Mutations in a minibinder directed at the relaxosome protein TraY

The target is the relaxosome protein TraY from Gammaproteobacteria, represented by the sequence: MQTPKRTTMAVTAERKLKLERMAIDASQKAGRQITWTDIVNHLIDDYAKDAADELMERAKIEHDIITAHHR

The starting minibinder has the sequence: MSKYFEEVMNNPRLRKIAERIKGLRQILKDDPDDEEAEEEFMELLDLFADLFEKEFGEDDEVEAIKALAYAIAYFELNS

Backbone model:
């Protein structure tokens, strides 16, 4: 009984509480309901926007390299 | 850029979870009151972070969200 039974269970509860507390704090500051899904999706949207720009840039560079090698 | 993006895409389990999270985001966008989708979304976010830590030794949740967002962006660009 010295090892944790399941680390996944403890981690799940901690992350859930953190997200719910962030949503409550944000709602109070904004004066309207902000859900934990709003917070997570905002983060995903922000990083996904940067990612899309970088992925398109990498694809363009790869195309230019291939085109340069055709001659 | 997330330094884990390519490793996530090369991990079948992490990739499948990211793909399902993308689908759940659309479901919740169409129906924000879908309690089953909301619960699955939280469960898969937590599972992604847990597996991400186990696979890469990275326990910073921001890094997990970045890698997830990059995977989602890839799916959207290639869908």
């Amino acid at each position: 009984m010295q090892t944790p039974k399941r680390t996944t269970m403890a981690v799940t509860a901690e992350r859930k509480l953190k997200l719910e507390r962030m949503a409550i704090d944000a709602s109070q500051k904004a004066g309207r309901q902000i859900t934990w899904t709003d917070i997570v999706n905002h983060l995903i949207d922000d990083y996904a926007k940067d990612a899309a720009d970088e992925l398109m840039e990498r694809a363009k560079i790869e195309h230019d390299i291939i085109t340069a090698h055709h001659r | 850029m997330s330094k884990y993006f390519e490793e996530v895409m090369n991990n079948p389990r992490l990739r499948k979870i990211a793909e399902r999270i993308k689908g759940l985001r659309q479901i919740l966008k169409d129906d924000p009151d879908d309690e089953e989708a909301e619960e699955e979304f939280m469960e898969l976010l937590d599972l992604f972070a847990d597996l991400f830590e186990k696979e890469f030794g990275e326990d910073d949740e921001v890094e997990a969200i970045k890698a997830l967002a990059y995977a989602i962006a890839y799916f959207e660009l290639n869908s």

All structures and binding changes described here are computational predictions, not experimental observations.

The first mutant carries Leu45Trp in helix 3 of the binder, where leucine rests against target Val40. The predicted effect on binding is neutral, and the starting design remains the current lead. Tryptophan gives up Val40 and only grazes target Leu19 and Trp36, so its extra bulk seems to add little useful packing.

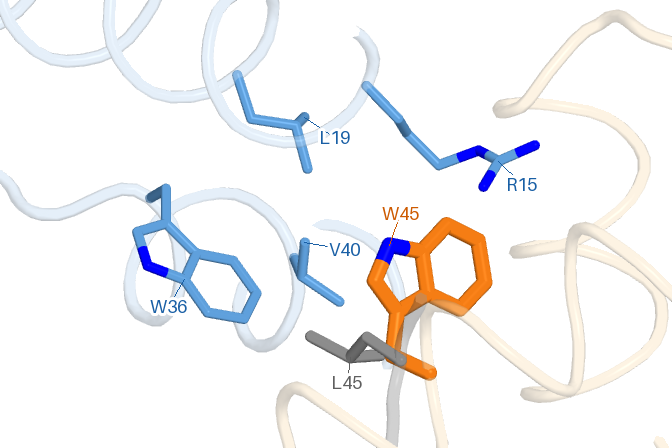
Leu45Trp, with the old side chain in gray, the new one in orange, and target Arg15, Leu19, Trp36 and Val40 in blue. The close-ups each come from a single predicted structure, whose polar contacts are dashed; the discussion ignores those that don't recur across predictions.

The next mutant combines Met1Ser with Asp46Asn. The binder's terminal Met1 lies against target Glu54 and Arg58, while Asp46, in helix 3, hydrogen bonds to target Thr12 and Arg15 and forms a salt bridge with the latter. With both mutations present, predicted binding is enhanced, and this mutant becomes the current lead. Ser1 scarcely reaches Glu54, and Asn46 retains packing against Thr12 without the polar bonds. These losses do not explain the gain, and neither mutation can be credited alone.

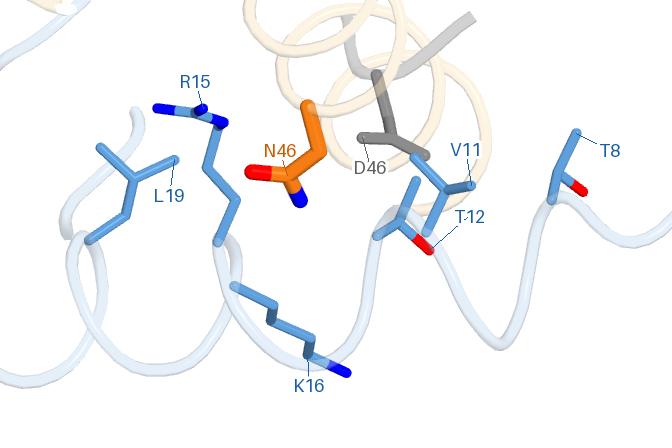
Asp46Asn beside target Thr12, Arg15 and Lys16.

Consider Glu61Leu, which replaces a helix 4 residue salt-bridged to target Arg15. Relative to the current lead, predicted affinity is raised, and the mutation is kept. Leucine meets target Leu19, and binder Glu38 and Phe41 gain packing around target Trp36, Thr37 and Val40. Nonpolar contact here is probably worth more than the ion pair it displaces.

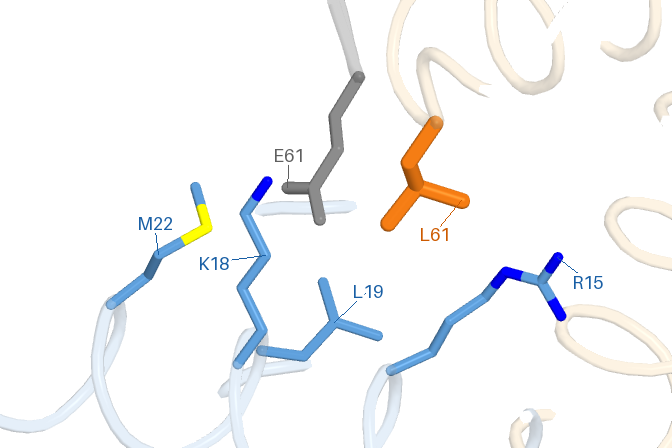
Glu61Leu with target Arg15, Lys18, Leu19 and Met22.

Ala73Arg alters a helix 4 residue that sits against target Ala48 and Ala51. The prediction flags a loss of affinity, and alanine stays. Arginine also reaches target Ala52, but binder Leu77 loses target Met56. A long, charged side chain may be hard to accommodate where the helices approach so closely.

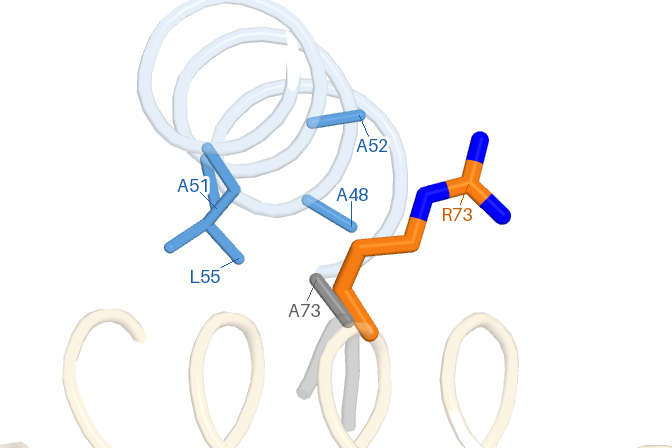
Ala73Arg opposite target Ala48, Ala51, Ala52 and Leu55.

Leu68Phe, also in helix 4, enlarges a residue that only brushes target Ile44. The computed effect on binding is unfavorable, and the mutation is dropped. Phenylalanine does settle against Ile44, so the contacts leave the decline unexplained.

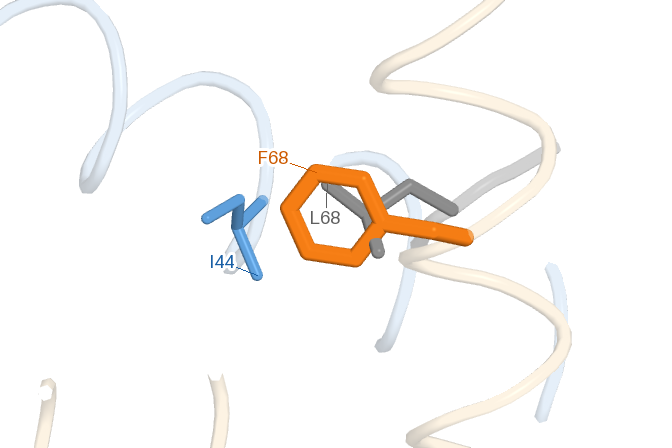
Leu68Phe near target Ile44.

Val62Asp places a charge in helix 4 where valine leans on target Tyr47. In its presence, modelled binding appears unaffected, and the current lead stands. Aspartate keeps the contact and adds a hydrogen bond to the tyrosine, whose benefit may be offset by partly removing a carboxylate from water.

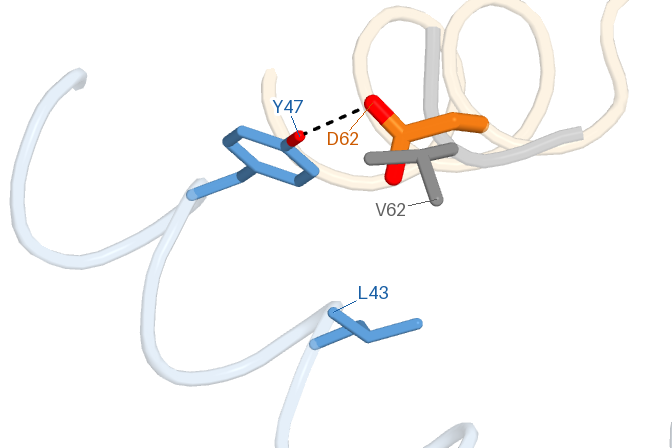
Val62Asp with target Leu43 and Tyr47.

Next is Tyr70Trp in helix 4, where tyrosine contacts target Ala51 and Glu54 and hydrogen bonds to the latter. Predicted affinity rises above that of the current lead, and the mutation is carried forward. Tryptophan forfeits the hydrogen bond but extends the packing to target Leu55 and Arg58. Its broader ring probably more than compensates by covering more of this helix.

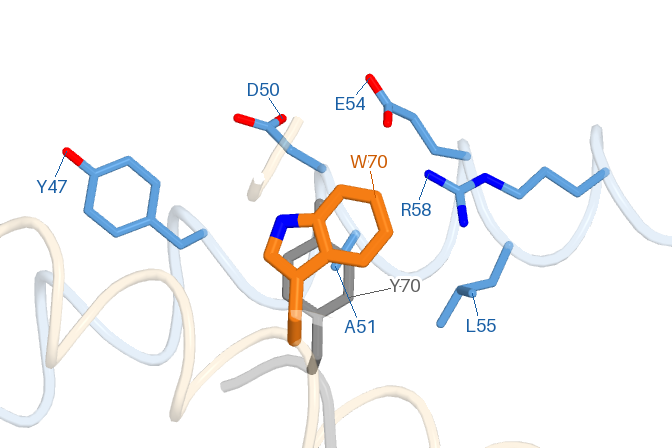
Tyr70Trp alongside target Ala51, Glu54, Leu55 and Arg58.

Glu6Asp and Tyr74Phe are introduced together. Binder Glu6, in helix 1, forms a salt bridge with target Arg58, and Tyr74, in helix 4, has only a glancing contact with target Leu55. The prediction signals little change in affinity, and neither is adopted. Both contacts persist, as might be expected of conservative replacements.

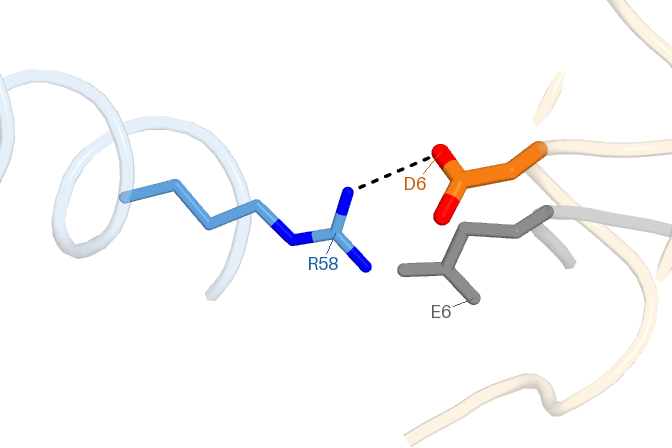
Glu6Asp near target Arg58.

Another mutant pairs Glu6Asp with Glu38Trp, altering both the partner of target Arg58 and a helix 3 residue lying against target Trp36 and Thr37. The pair is predicted to be unfavorable for binding and is set aside. Asp6 now has no stable partner, Trp38 retains only Thr37, and binder Met42 loses target Leu19. The earlier tolerance of Glu6Asp casts suspicion on the bulky tryptophan, although no mutant isolates it.

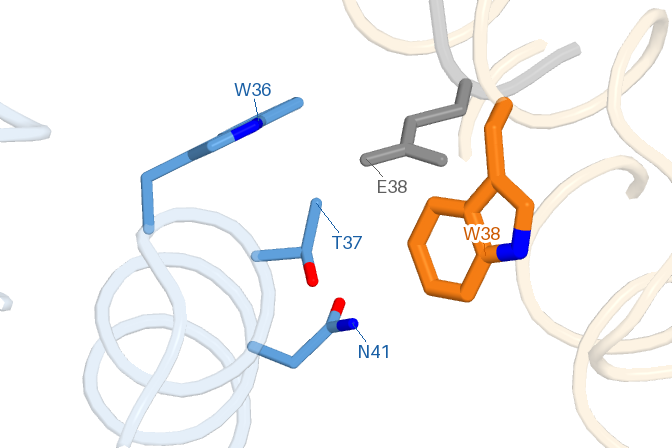
Glu38Trp with target Trp36, Thr37 and Asn41.

Met42Asp replaces a helix 3 methionine that spans target Lys16, Leu19 and Trp36. With aspartate present, computed binding is diminished, and the current lead is unchanged. Only the Trp36 contact survives, and neighboring binder Phe41 loses target Trp36 and Val40. A short, charged side chain seems poorly suited to this largely nonpolar patch.

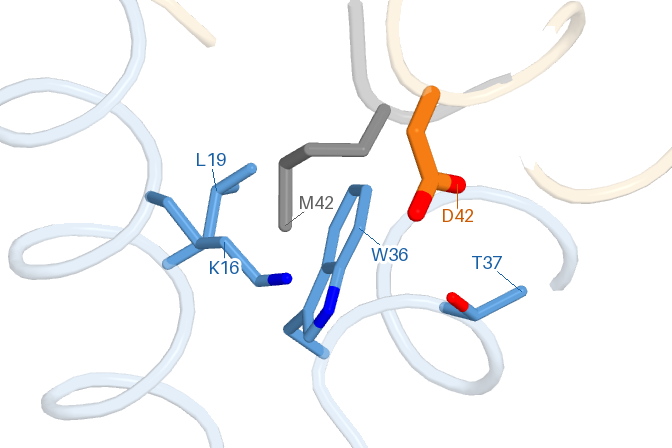
Met42Asp among target Lys16, Leu19, Trp36 and Thr37.

Consider Ser1Arg, at the binder terminus that lightly touches target Glu54. Predicted affinity is lowered relative to the current lead, so serine remains. The arginine lies close to target Arg58, the salt bridge from binder Glu6 disappears, and binder Phe5 leaves target Leu55. Repulsion between the positive charges is a likely cause.

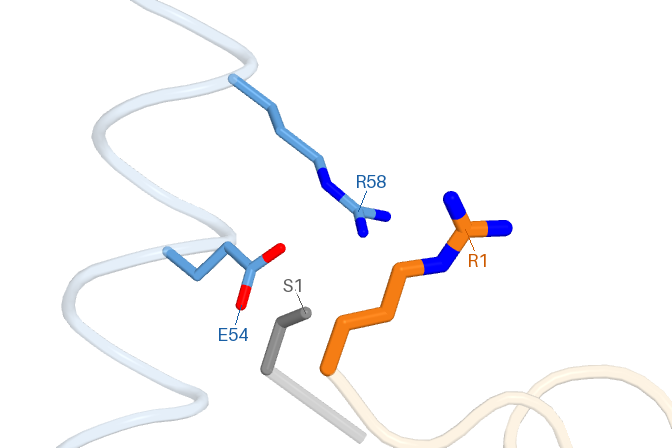
Ser1Arg beside target Glu54 and Arg58.

Ala69Met lengthens a helix 4 residue nestled among target Ile44, Tyr47 and Ala48. The prediction points to a large loss of affinity, and the mutant is discarded. No reliable bound arrangement emerges, so new contacts cannot be assigned. Alanine plausibly fills the available space already, leaving methionine to force the helices apart.

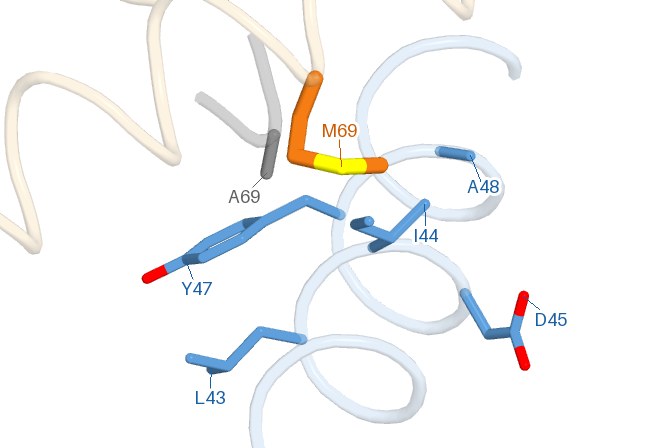
Ala69Met with target Ile44, Tyr47, Ala48 and their neighbors.

Gly23Glu changes a helix 2 position with no persistent contact with TraY. It has essentially no predicted effect on binding and is not retained. Glutamate likewise finds no partner, consistent with a position outside the interface.

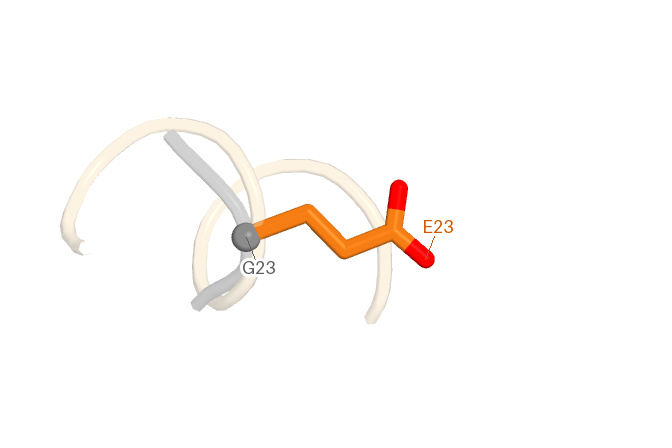
Gly23Glu, with no target residue near enough to be drawn.

Phe41Lys removes a helix 3 ring that lies across target Trp36, Thr37 and Val40. In its presence, modelled binding appears weakened, and phenylalanine is kept. Lysine hydrogen bonds to target Asn41, while binder Arg25 loses its own bond to that residue. The mutant thus seems to surrender aromatic packing merely to exchange hydrogen bond donors.

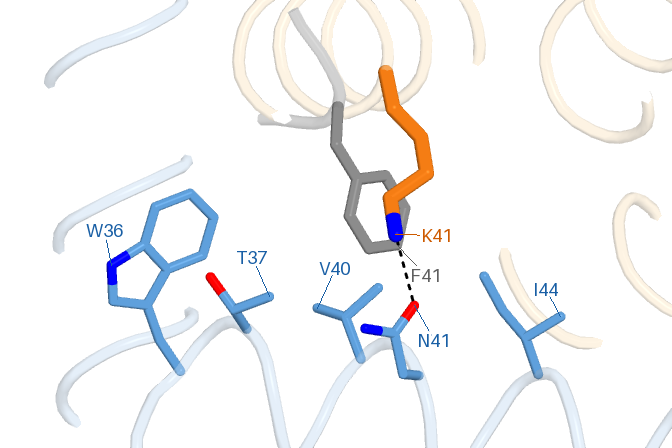
Phe41Lys facing target Trp36, Thr37, Val40 and Asn41.

Take Phe41Leu together with Ala73Phe, which replace that same ring and the alanine now touching target Ala48, Ala51 and Ala52. Predicted affinity falls far below that of the current lead, and both are rejected. Leu41 holds only target Trp36. Phe73 extends to target Leu55, but binder Ala69 loses target Ala48, and salt bridges to target Arg15 and Arg58 break. Reduced packing at one site and crowding at the other may both contribute, but their shares cannot be separated.

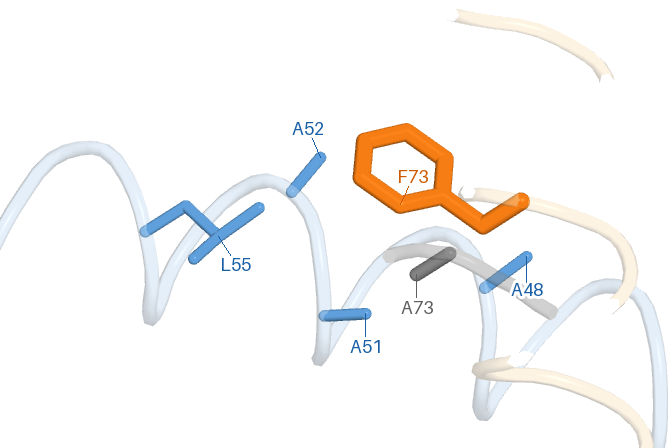
Ala73Phe opposite target Ala48, Ala51, Ala52 and Leu55.

Met42Phe returns to the methionine contacting target Lys16, Leu19 and Trp36. The prediction flags a gain in affinity, and the mutant becomes the current lead. Phenylalanine preserves those contacts and adds target Thr12, while binder Asn46 gains hydrogen bonds to target Thr12 and Arg15. Together with the aspartate result, this suggests that the patch favors a large hydrophobic side chain.

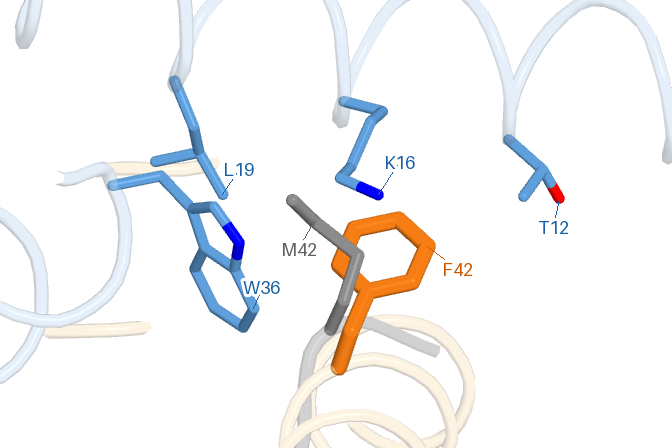
Met42Phe among target Thr12, Lys16, Leu19 and Trp36.

The best design overall carries Met1Ser, Met42Phe, Asp46Asn, Glu61Leu and Tyr70Trp. It has a confidently modelled interface and is predicted to bind far better than the starting design. Its sequence is: SSKYFEEVMNNPRLRKIAERIKGLRQILKDDPDDEEAEEEFFELLNLFADLFEKEFGEDDLVEAIKALAWAIAYFELNS

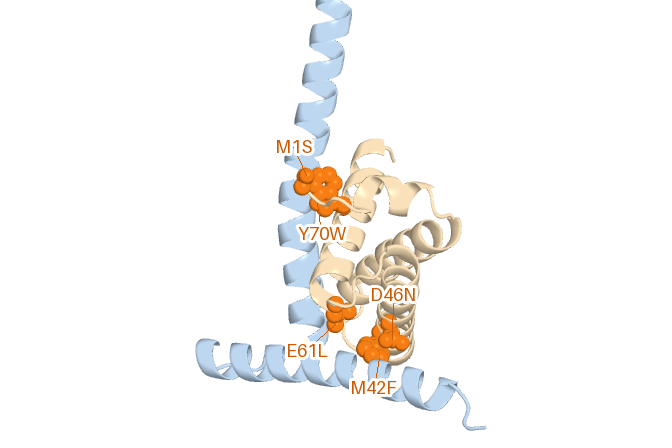
The final complex, with TraY in pale blue, the binder in pale orange and the mutated side chains as orange spheres.

The predictions favor a binder that meets TraY mainly through hydrophobic side chains on helices 3 and 4. Aromatic rings suit binder positions 41 and 42, around target Trp36, and leucine suits position 61, beside target Leu19. Tryptophan at position 70 covers target Ala51, Glu54 and Leu55, with binder Leu77 continuing the packing to target Met56. Positions 69 and 73, facing the target's alanine-rich stretch, are best left as alanine. Polar contacts complete the modelled interface: binder Arg25 pairs with target Asn41 and Asp45, binder Glu6 with target Arg58, and binder Asn46, Asp50 and Glu53 with target Arg15. The predictions argue against bulk at binder positions 69 and 73, charged replacements at 41 and 42, and positive charge near target Arg58. Size alone is no guide, since a larger ring brings no predicted benefit at binder position 45 and a loss at position 68.